# Tuning a minibinder against a thioredoxin-dependent peroxiredoxin

The starting design is a 76-residue minibinder of four helices that lies across a loop-rich face of its target, a thioredoxin-dependent peroxiredoxin. All structures and binding changes described here are computed rather than measured.

Target sequence: MAVAIDQPVADFEAPATNGQTVSLAGLKGKQVVIYFYPKDSTPGCTTQGQGFRDQLDAFKAANTEVFGVSRDSLKSHENFKAKQAFTFELISDKEEALCQLFDVIKLKKLYGKEYMGVDRSTFLIDKHGVLRQEWRGVKVPGHVDAVLAAAEALNKA

Starting design: DDYFYKNFKDYDEYRRIYDKLYKEVRKAYYRVKLKDKKSFKEFAKLMKEIYKKFKKYFSEKEFDELVFEIVEELMQ

The predicted pose of the binder on its target:
């Protein structure tokens, strides 16, 4: 069953960089930002990741963990993380389990062509595992600041 | 499979080839000025010609996905 605002998110477990396995159950007690992006090492995805990296201390001060998710391999993720000096972990979703749970695979149509791809999306989950905000169809400029503001507001609530 | 390691000797080669692709797509994007069916057809024709230059590095599916990503970014 796909996620819904103000509903518990179904538990998941997924492989991540730095030899980690990330589970939602293991994150209870902290807010969680999970952002989905199409592909490692492309300009938009690099800019988005750099934004989260640059604000990570502020997210942590708001009791918030940040994870990026794409369908790339862990090997690709380790290279991307190292090249960009990301200080948060990247989750590998090769089998699309998380993409399906968060319903982020969408039909994209541009200049008369179509493909099924990851719609750039971000989700804010509270310390109890409940989805409180989502951003879909994300445009990168200004997005990280908006997510941080939401995480800070949620933490004060 | 991670196409990065399948088709490139290292990250620097990937970056150089990606930057060349980006320049070609950006040039076509601004030349065509995507707005109607005619411009979509013209852009698609240019993308087929550009693909011929990059098919050593990308499958057609990978190329199409990268072009979609580049065009989405240019439209922001």
């Amino acid at each position: 069953m796909a996620v819904a605002i103000d509903q518990p998110v179904a538990d998941f477990e997924a492989p991540a960089t730095n030899g980690q396995t990330v589970s939602l159950a293991g994150l209870k007690g902290k807010q969680v930002v999970i952002y989905f992006y199409p592909k490692d090492s492309t300009p938009g995805c690099t800019t988005q990741g750099q934004g989260f990296r640059d604000q990570l201390d502020a997210f942590k001060a708001a009791n918030t963990e940040v994870f990026g998710v794409s369908r790339d391999s862990l090997k690709s993720h380790e290279n991307f993380k190292a090249k960009q000096a990301f200080t948060f972990e990247l989750i590998s979703d090769k089998e699309e389990a998380l993409c399906q749970l968060f319903d982020v695979i969408k039909l994209k149509k541009l200049y008369g062509k179509e493909y099924m791809g990851v719609d750039r999306s971000t989700f804010l989950i509270d310390k109890h595992g409940v989805l409180r905000q989502e951003w879909r169809g994300v445009k990168v400029p200004g997005h990280v600041d908006a997510v941080l503001a939401a995480a800070e507001a949620l933490n004060k609530a | 499979d991670d196409y990065f390691y399948k088709n490139f000797k290292d990250y620097d080669e990937y970056r150089r080839i990606y930057d060349k692709l980006y320049k070609e797509v950006r040039k076509a994007y601004y030349r065509v000025k995507l707005k109607d069916k005619k411009s979509f057809k013209e852009f698609a024709k240019l993308m087929k010609e550009i693909y011929k230059k990059f098919k050593k590095y990308f499958s057609e599916k990978e190329f199409d996905e990268l072009v979609f990503e580049i065009v989405e970014e240019l439209m922001q």

Binder helix 4 makes the broadest contact. Its F68 lies along target K108 to Y111 and against Y115, while its D64 and E72 form salt bridges with target K113 and K108, respectively. Binder L34, F40, F43, V67 and V71 gather around target Y111, a tyrosine in a loop. Elsewhere, binder helices 1 and 2 meet target K39, S41 and P43, along with the target helix bearing K75, S76 and K83.

Each mutant is built on the best design so far, called the parent, and compared with it. Substitutions always refer to the binder.

## 1. Y11→L + Y18→V

Once Y11→L + Y18→V is introduced, the binder is predicted to hold the target about as before. Both positions are in helix 2. Binder Y11 rests against target S41 and K83, whereas leucine meets N79 instead. Binder Y18 leans on target P43, while the shorter valine only grazes S41, T42 and P43.

Trading both rings for smaller aliphatic groups has little net effect, which suggests that neither tyrosine is indispensable here. The starting design remains the parent.

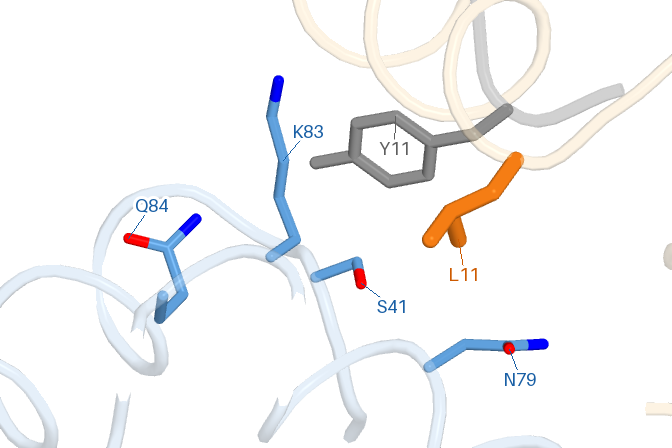
Y11→L near target S41, N79, K83 and Q84, with the old side chain gray, the new one orange and target residues blue. In every panel, a dashed line is a polar contact in that particular model; some don't hold up in repeat predictions, and the text doesn't count them.

## 2. A44→G + E69→I

Following A44→G + E69→I, the binder is expected to bind more strongly. In helix 4, E69 contacts only target P38, but isoleucine extends that contact to K39 and T42. A branched hydrocarbon plausibly suits the proline ring and the carbon portions of its neighbors better than a carboxylate does.

In helix 3, A44 has no lasting target contact, and glycine just brushes target Y111. Binder M47 also settles against that tyrosine as L34 and V71 leave it, and binder E60 gains a salt bridge to target K113. The credit cannot be divided between the substitutions, and both pass into the new parent.

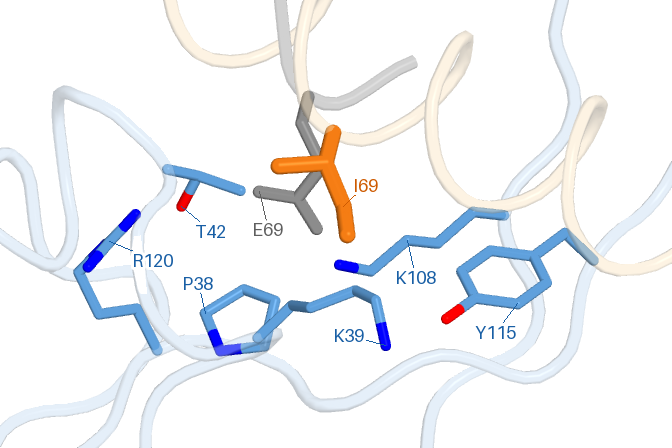
E69→I with target P38, K39 and T42 among the surrounding residues.

## 3. F40→I + E65→W

The verdict on F40→I + E65→W is reduced predicted binding. Isoleucine at position 40 in helix 3 still touches target Y111. In helix 4, tryptophan retains the contact and hydrogen bond that E65 makes with target Y115, and it also reaches K39.

These local contacts do not explain the decline. Removing a negative charge near target K39 could matter, as could the bulk of tryptophan, but either substitution may be responsible. The parent is kept.

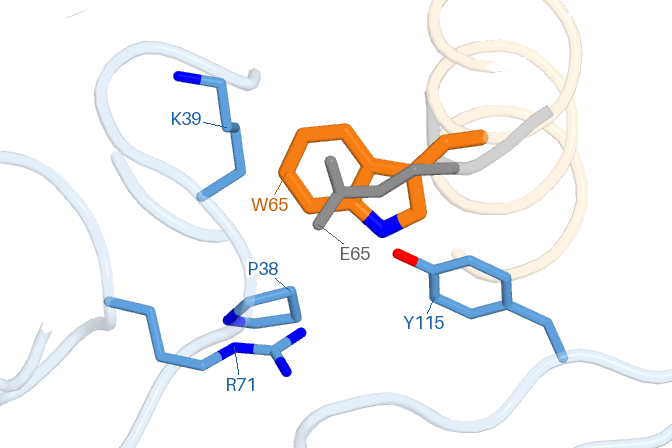
E65→W beside target P38, K39, R71 and Y115.

## 4. D2→Q + I69→Q

Engineered into the parent, D2→Q + I69→Q loosens modelled binding. By now D2, in helix 1, only skims target S73 and K75, and glutamine is similarly peripheral. At position 69, glutamine stays against target P38 and K39 but loses T42.

Position 69 is the likelier cause, since a polar amide replaces a hydrocarbon within the interface, although the pairing leaves that an inference. Neither substitution is retained.

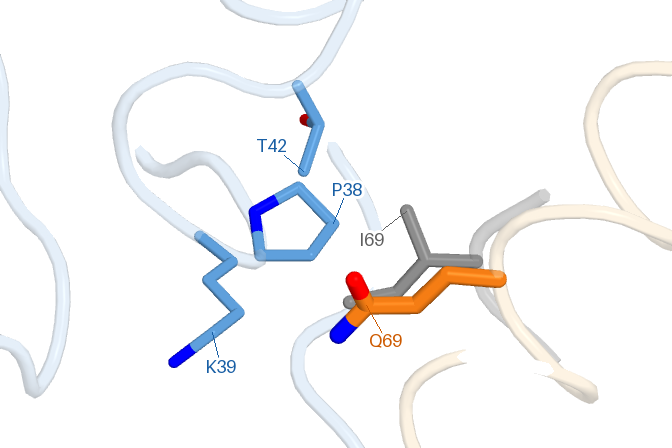
I69→Q next to target P38, K39 and T42.

## 5. S59→T

Once S59→T is in place, computed binding stays about the same. This residue sits in the loop before helix 4, where neither serine nor threonine engages the target consistently. Binder R15 and Q76 gain hydrogen bonds to the backbone of target S41 and V140, respectively, without evident benefit. A conservative exchange away from the interface might be expected to matter little, and the parent keeps its serine.

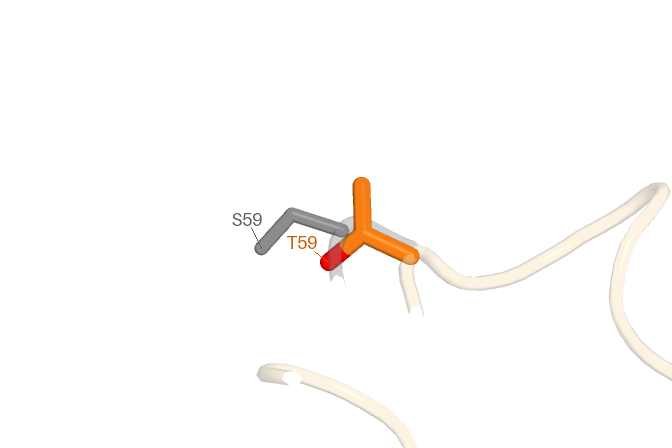
S59→T, with no target residue close enough to be drawn.

## 6. D2→W + G44→Q

Following D2→W + G44→Q, the binder is predicted to bind about as strongly as before. Despite its size, tryptophan merely grazes target S73. Glutamine at position 44 adds a hydrogen bond to the backbone of target Y111.

Binder L34 and V71 return to that tyrosine as M47 leaves, and the salt bridge from binder E60 to target K113 disappears. Mutants 3 and 4 also lose these M47 and E60 contacts, so those losses alone seem a poor explanation for their declines. The parent stands.

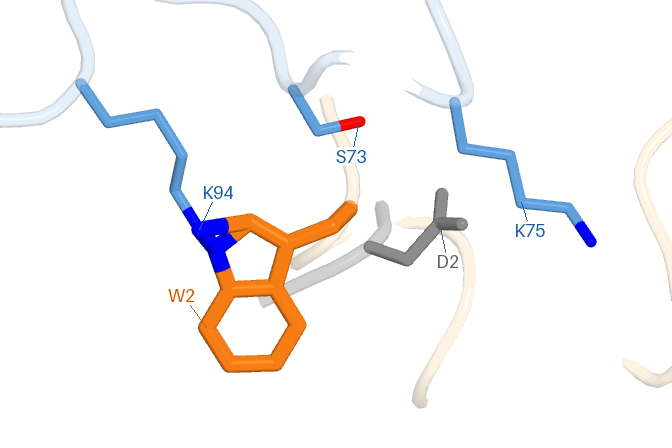
D2→W near target S73, K75 and K94.

## 7. R15→L + F40→E

The verdict on R15→L + F40→E is greatly improved predicted binding. In helix 2, R15 hardly reaches target Q84, while leucine lies against target K83. Lysine offers a long hydrocarbon stem beneath its charged tip, so leucine may both use that surface and remove an unfavorable positive charge nearby.

Glutamate at position 40 maintains the contact that phenylalanine makes with target Y111, showing that this contact does not require a ring. This mutant alone cannot apportion the gain. Both substitutions are carried forward.

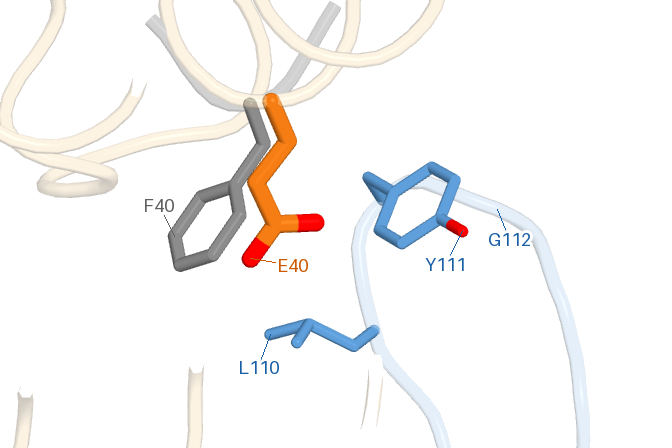
F40→E alongside target L110, Y111 and G112.

## 8. Y11→P + D64→M

Built into the parent, Y11→P + D64→M weakens computed binding. Binder Y11 now hydrogen-bonds to target S41 and rests against N79 and K83, of which proline keeps only N79. Proline also lacks a backbone amide hydrogen and can disturb a helix.

In helix 4, methionine still touches target K113 but cannot reproduce the salt bridge of D64. Each substitution removes a polar interaction, so either could contribute, and both are dropped.

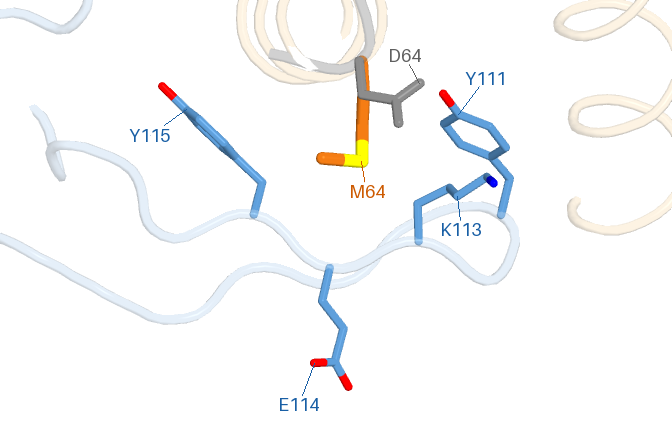
D64→M near target Y111, K113, E114 and Y115.

## 9. D2→N + F43→W

Once D2→N + F43→W is introduced, the binder is expected to hold the target more loosely. Asparagine gives up the faint contacts of D2 with target S73 and K75. In helix 3, tryptophan touches target Y111 as F43 does, but binder M47 and V67 lose their hold on that tyrosine, and E60 loses its salt bridge to target K113.

The larger ring may crowd the cluster around target Y111, even though binder E40 gains a hydrogen bond to the backbone of target G112. The parent is unchanged.

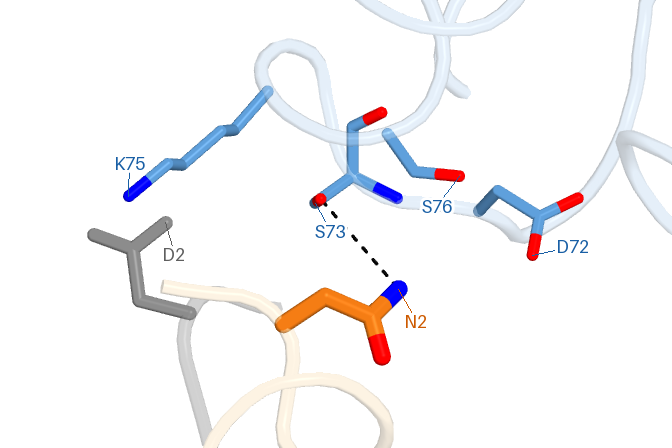
D2→N beside target D72, S73, K75 and S76.

## 10. F43→D + E65→L

Following F43→D + E65→L, modelled binding is far weaker. Aspartate still touches target Y111, although binder E40 no longer does. A short, charged group is probably a poor replacement for phenylalanine in this largely nonpolar cluster, because shielding a carboxylate from water is costly.

Leucine at position 65 meets target K39 and Y115 but cannot make the glutamate's hydrogen bond to Y115. As in mutant 3, the acid at 65 is lost together with another residue, so its share is unknown. Neither substitution is kept.

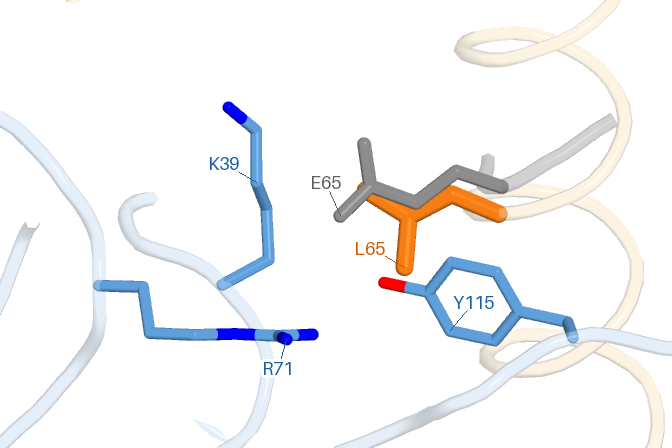
E65→L with target K39, R71 and Y115.

## 11. Y18→L

The verdict on Y18→L is improved predicted binding. Tyrosine lies against target T42 and P43, whereas leucine settles against S41. With only one substitution, the gain belongs to this position.

Leucine may fit helix 2 against this target loop more comfortably than the long aromatic side chain does. Smaller is not necessarily better, since valine makes only glancing contact and brings no gain when paired with Y11→L. L18 joins the parent.

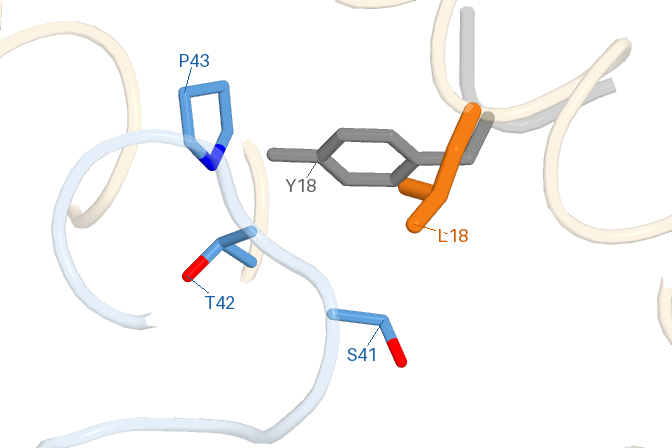
Y18→L next to target S41, T42 and P43.

## 12. F4→Y

Engineered into the parent, F4→Y roughly preserves computed binding. In helix 1, F4 has no persistent target contact, while tyrosine reaches target S76. An extra contact at the rim need not add anything, perhaps because the new hydroxyl is equally content in water. The parent retains F4.

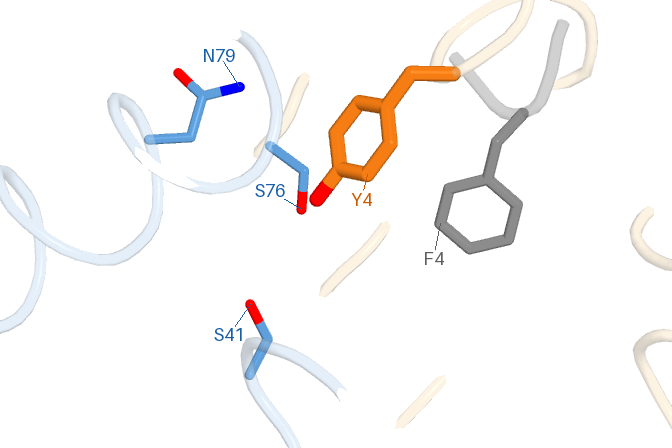
F4→Y near target S41, S76 and N79.

## 13. L15→R

Once L15→R restores the original residue, the binder is predicted to bind more loosely. Arginine abandons the leucine's contact with target K83 and instead touches S41, hydrogen-bonding to its backbone.

This reversal isolates position 15 and supports a role for leucine in the gain of mutant 7, without settling what F40→E contributes. The new hydrogen bond apparently does not repay the lost nonpolar contact and the return of a positive charge near the target lysine. L15 stays.

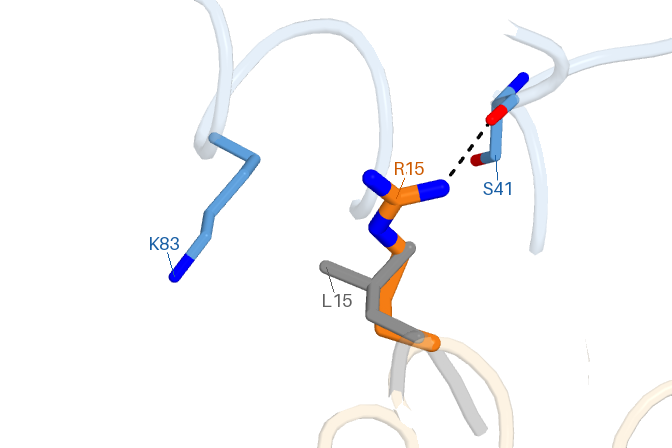
L15→R with target S41 and K83.

## 14. L18→Y + D19→N

Following L18→Y + D19→N, the binder is expected to bind more weakly. Tyrosine returns to target T42 and P43, giving up the leucine's contact with S41. Next door in helix 2, neither aspartate nor asparagine makes a stable target contact.

An effect of D19→N cannot be excluded, but the result mirrors mutant 11 and again points to a preference for leucine at 18. The parent is kept.

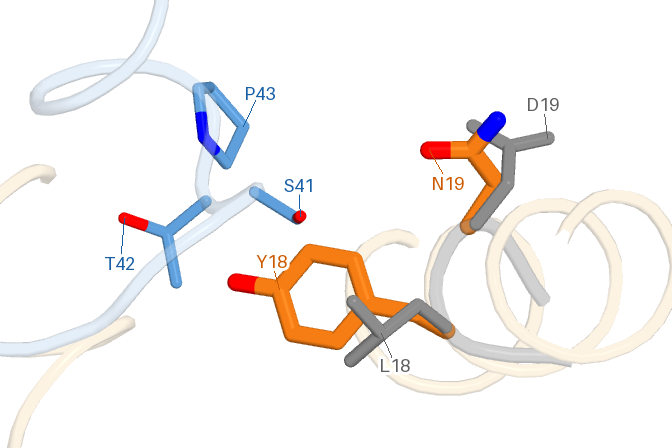
L18→Y + D19→N near target S41, T42 and P43.

## 15. D12→E + E72→D

The verdict on D12→E + E72→D is essentially unchanged predicted binding. The longer acid at 12, in helix 2, keeps the salt bridge to target K83. The shorter acid at 72, in helix 4, keeps the bridge to target K108, though it no longer nestles against that lysine. Binder E40 shifts from target Y111 to L110.

Flexible lysines can plausibly accommodate either length of acid. With no gain, neither substitution is carried forward.

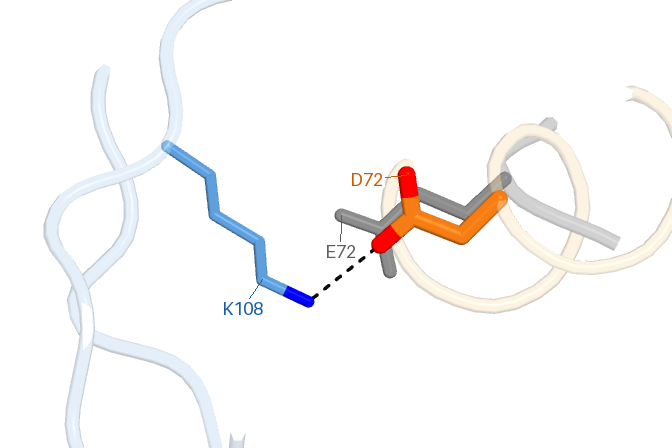
E72→D beside target K108.

## 16. D1→N + D2→Q

Built into the parent, D1→N + D2→Q leaves modelled binding about the same. At the binder's amino terminus, D1 has no regular partner and asparagine only brushes target S73, while glutamine loses the faint contact of D2 with target K75.

These charges appear dispensable, which strengthens the inference that I69→Q causes the decline in mutant 4. The parent stands.

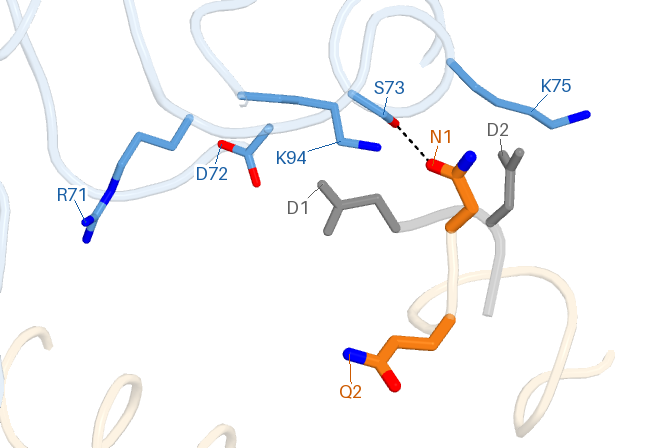
D1→N + D2→Q near target R71, D72, S73, K75 and K94.

## The resulting design

The best design overall is mutant 11, which carries R15→L + Y18→L + F40→E + A44→G + E69→I. It is predicted to bind far better than the starting design, and its interface is modelled with confidence.

Final sequence: DDYFYKNFKDYDEYLRILDKLYKEVRKAYYRVKLKDKKSEKEFGKLMKEIYKKFKKYFSEKEFDELVFIIVEELMQ

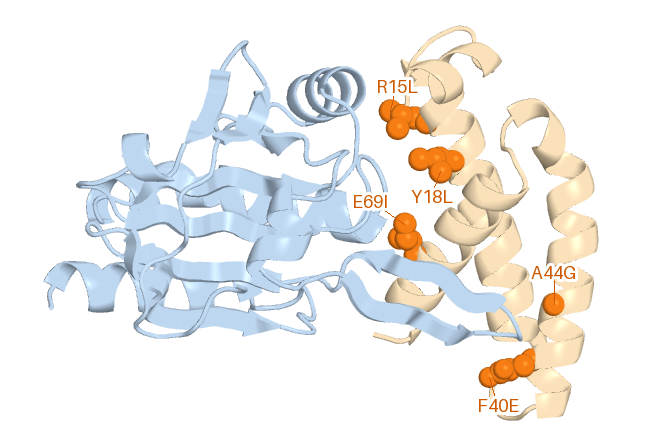
The whole final complex, with the target pale blue, the binder pale orange and side chains that differ from the start as orange spheres.

## What this target wants from a binder

The predictions favor aliphatic side chains of moderate size: binder L15 against target K83, L18 against target S41, and I69 against target P38, K39 and T42. Single substitutions support the two leucines, while the case for isoleucine rests on paired changes.

The favored design surrounds target Y111 with nonpolar binder F43, M47 and V67, and binder E40 hydrogen-bonds to its backbone. Binder F68 spreads across the adjoining target strands, although it is never substituted.

Acids complement the target's positive charges. Binder D12 pairs with target K83, E60 and D64 with target K113, E65 with target K39, E72 with target K108, and E73 with target R120. Either acid appears acceptable at 12 and 72.

The predictions argue against arginine at binder position 15 and tyrosine at 18. With less certainty, because the substitutions come in pairs, they also discourage proline at 11, tryptophan or aspartate at 43, a polar residue at 69, and loss of the acids at 64 and 65. The changes tried near the binder's amino terminus and at loop position 59 offer no predicted advantage.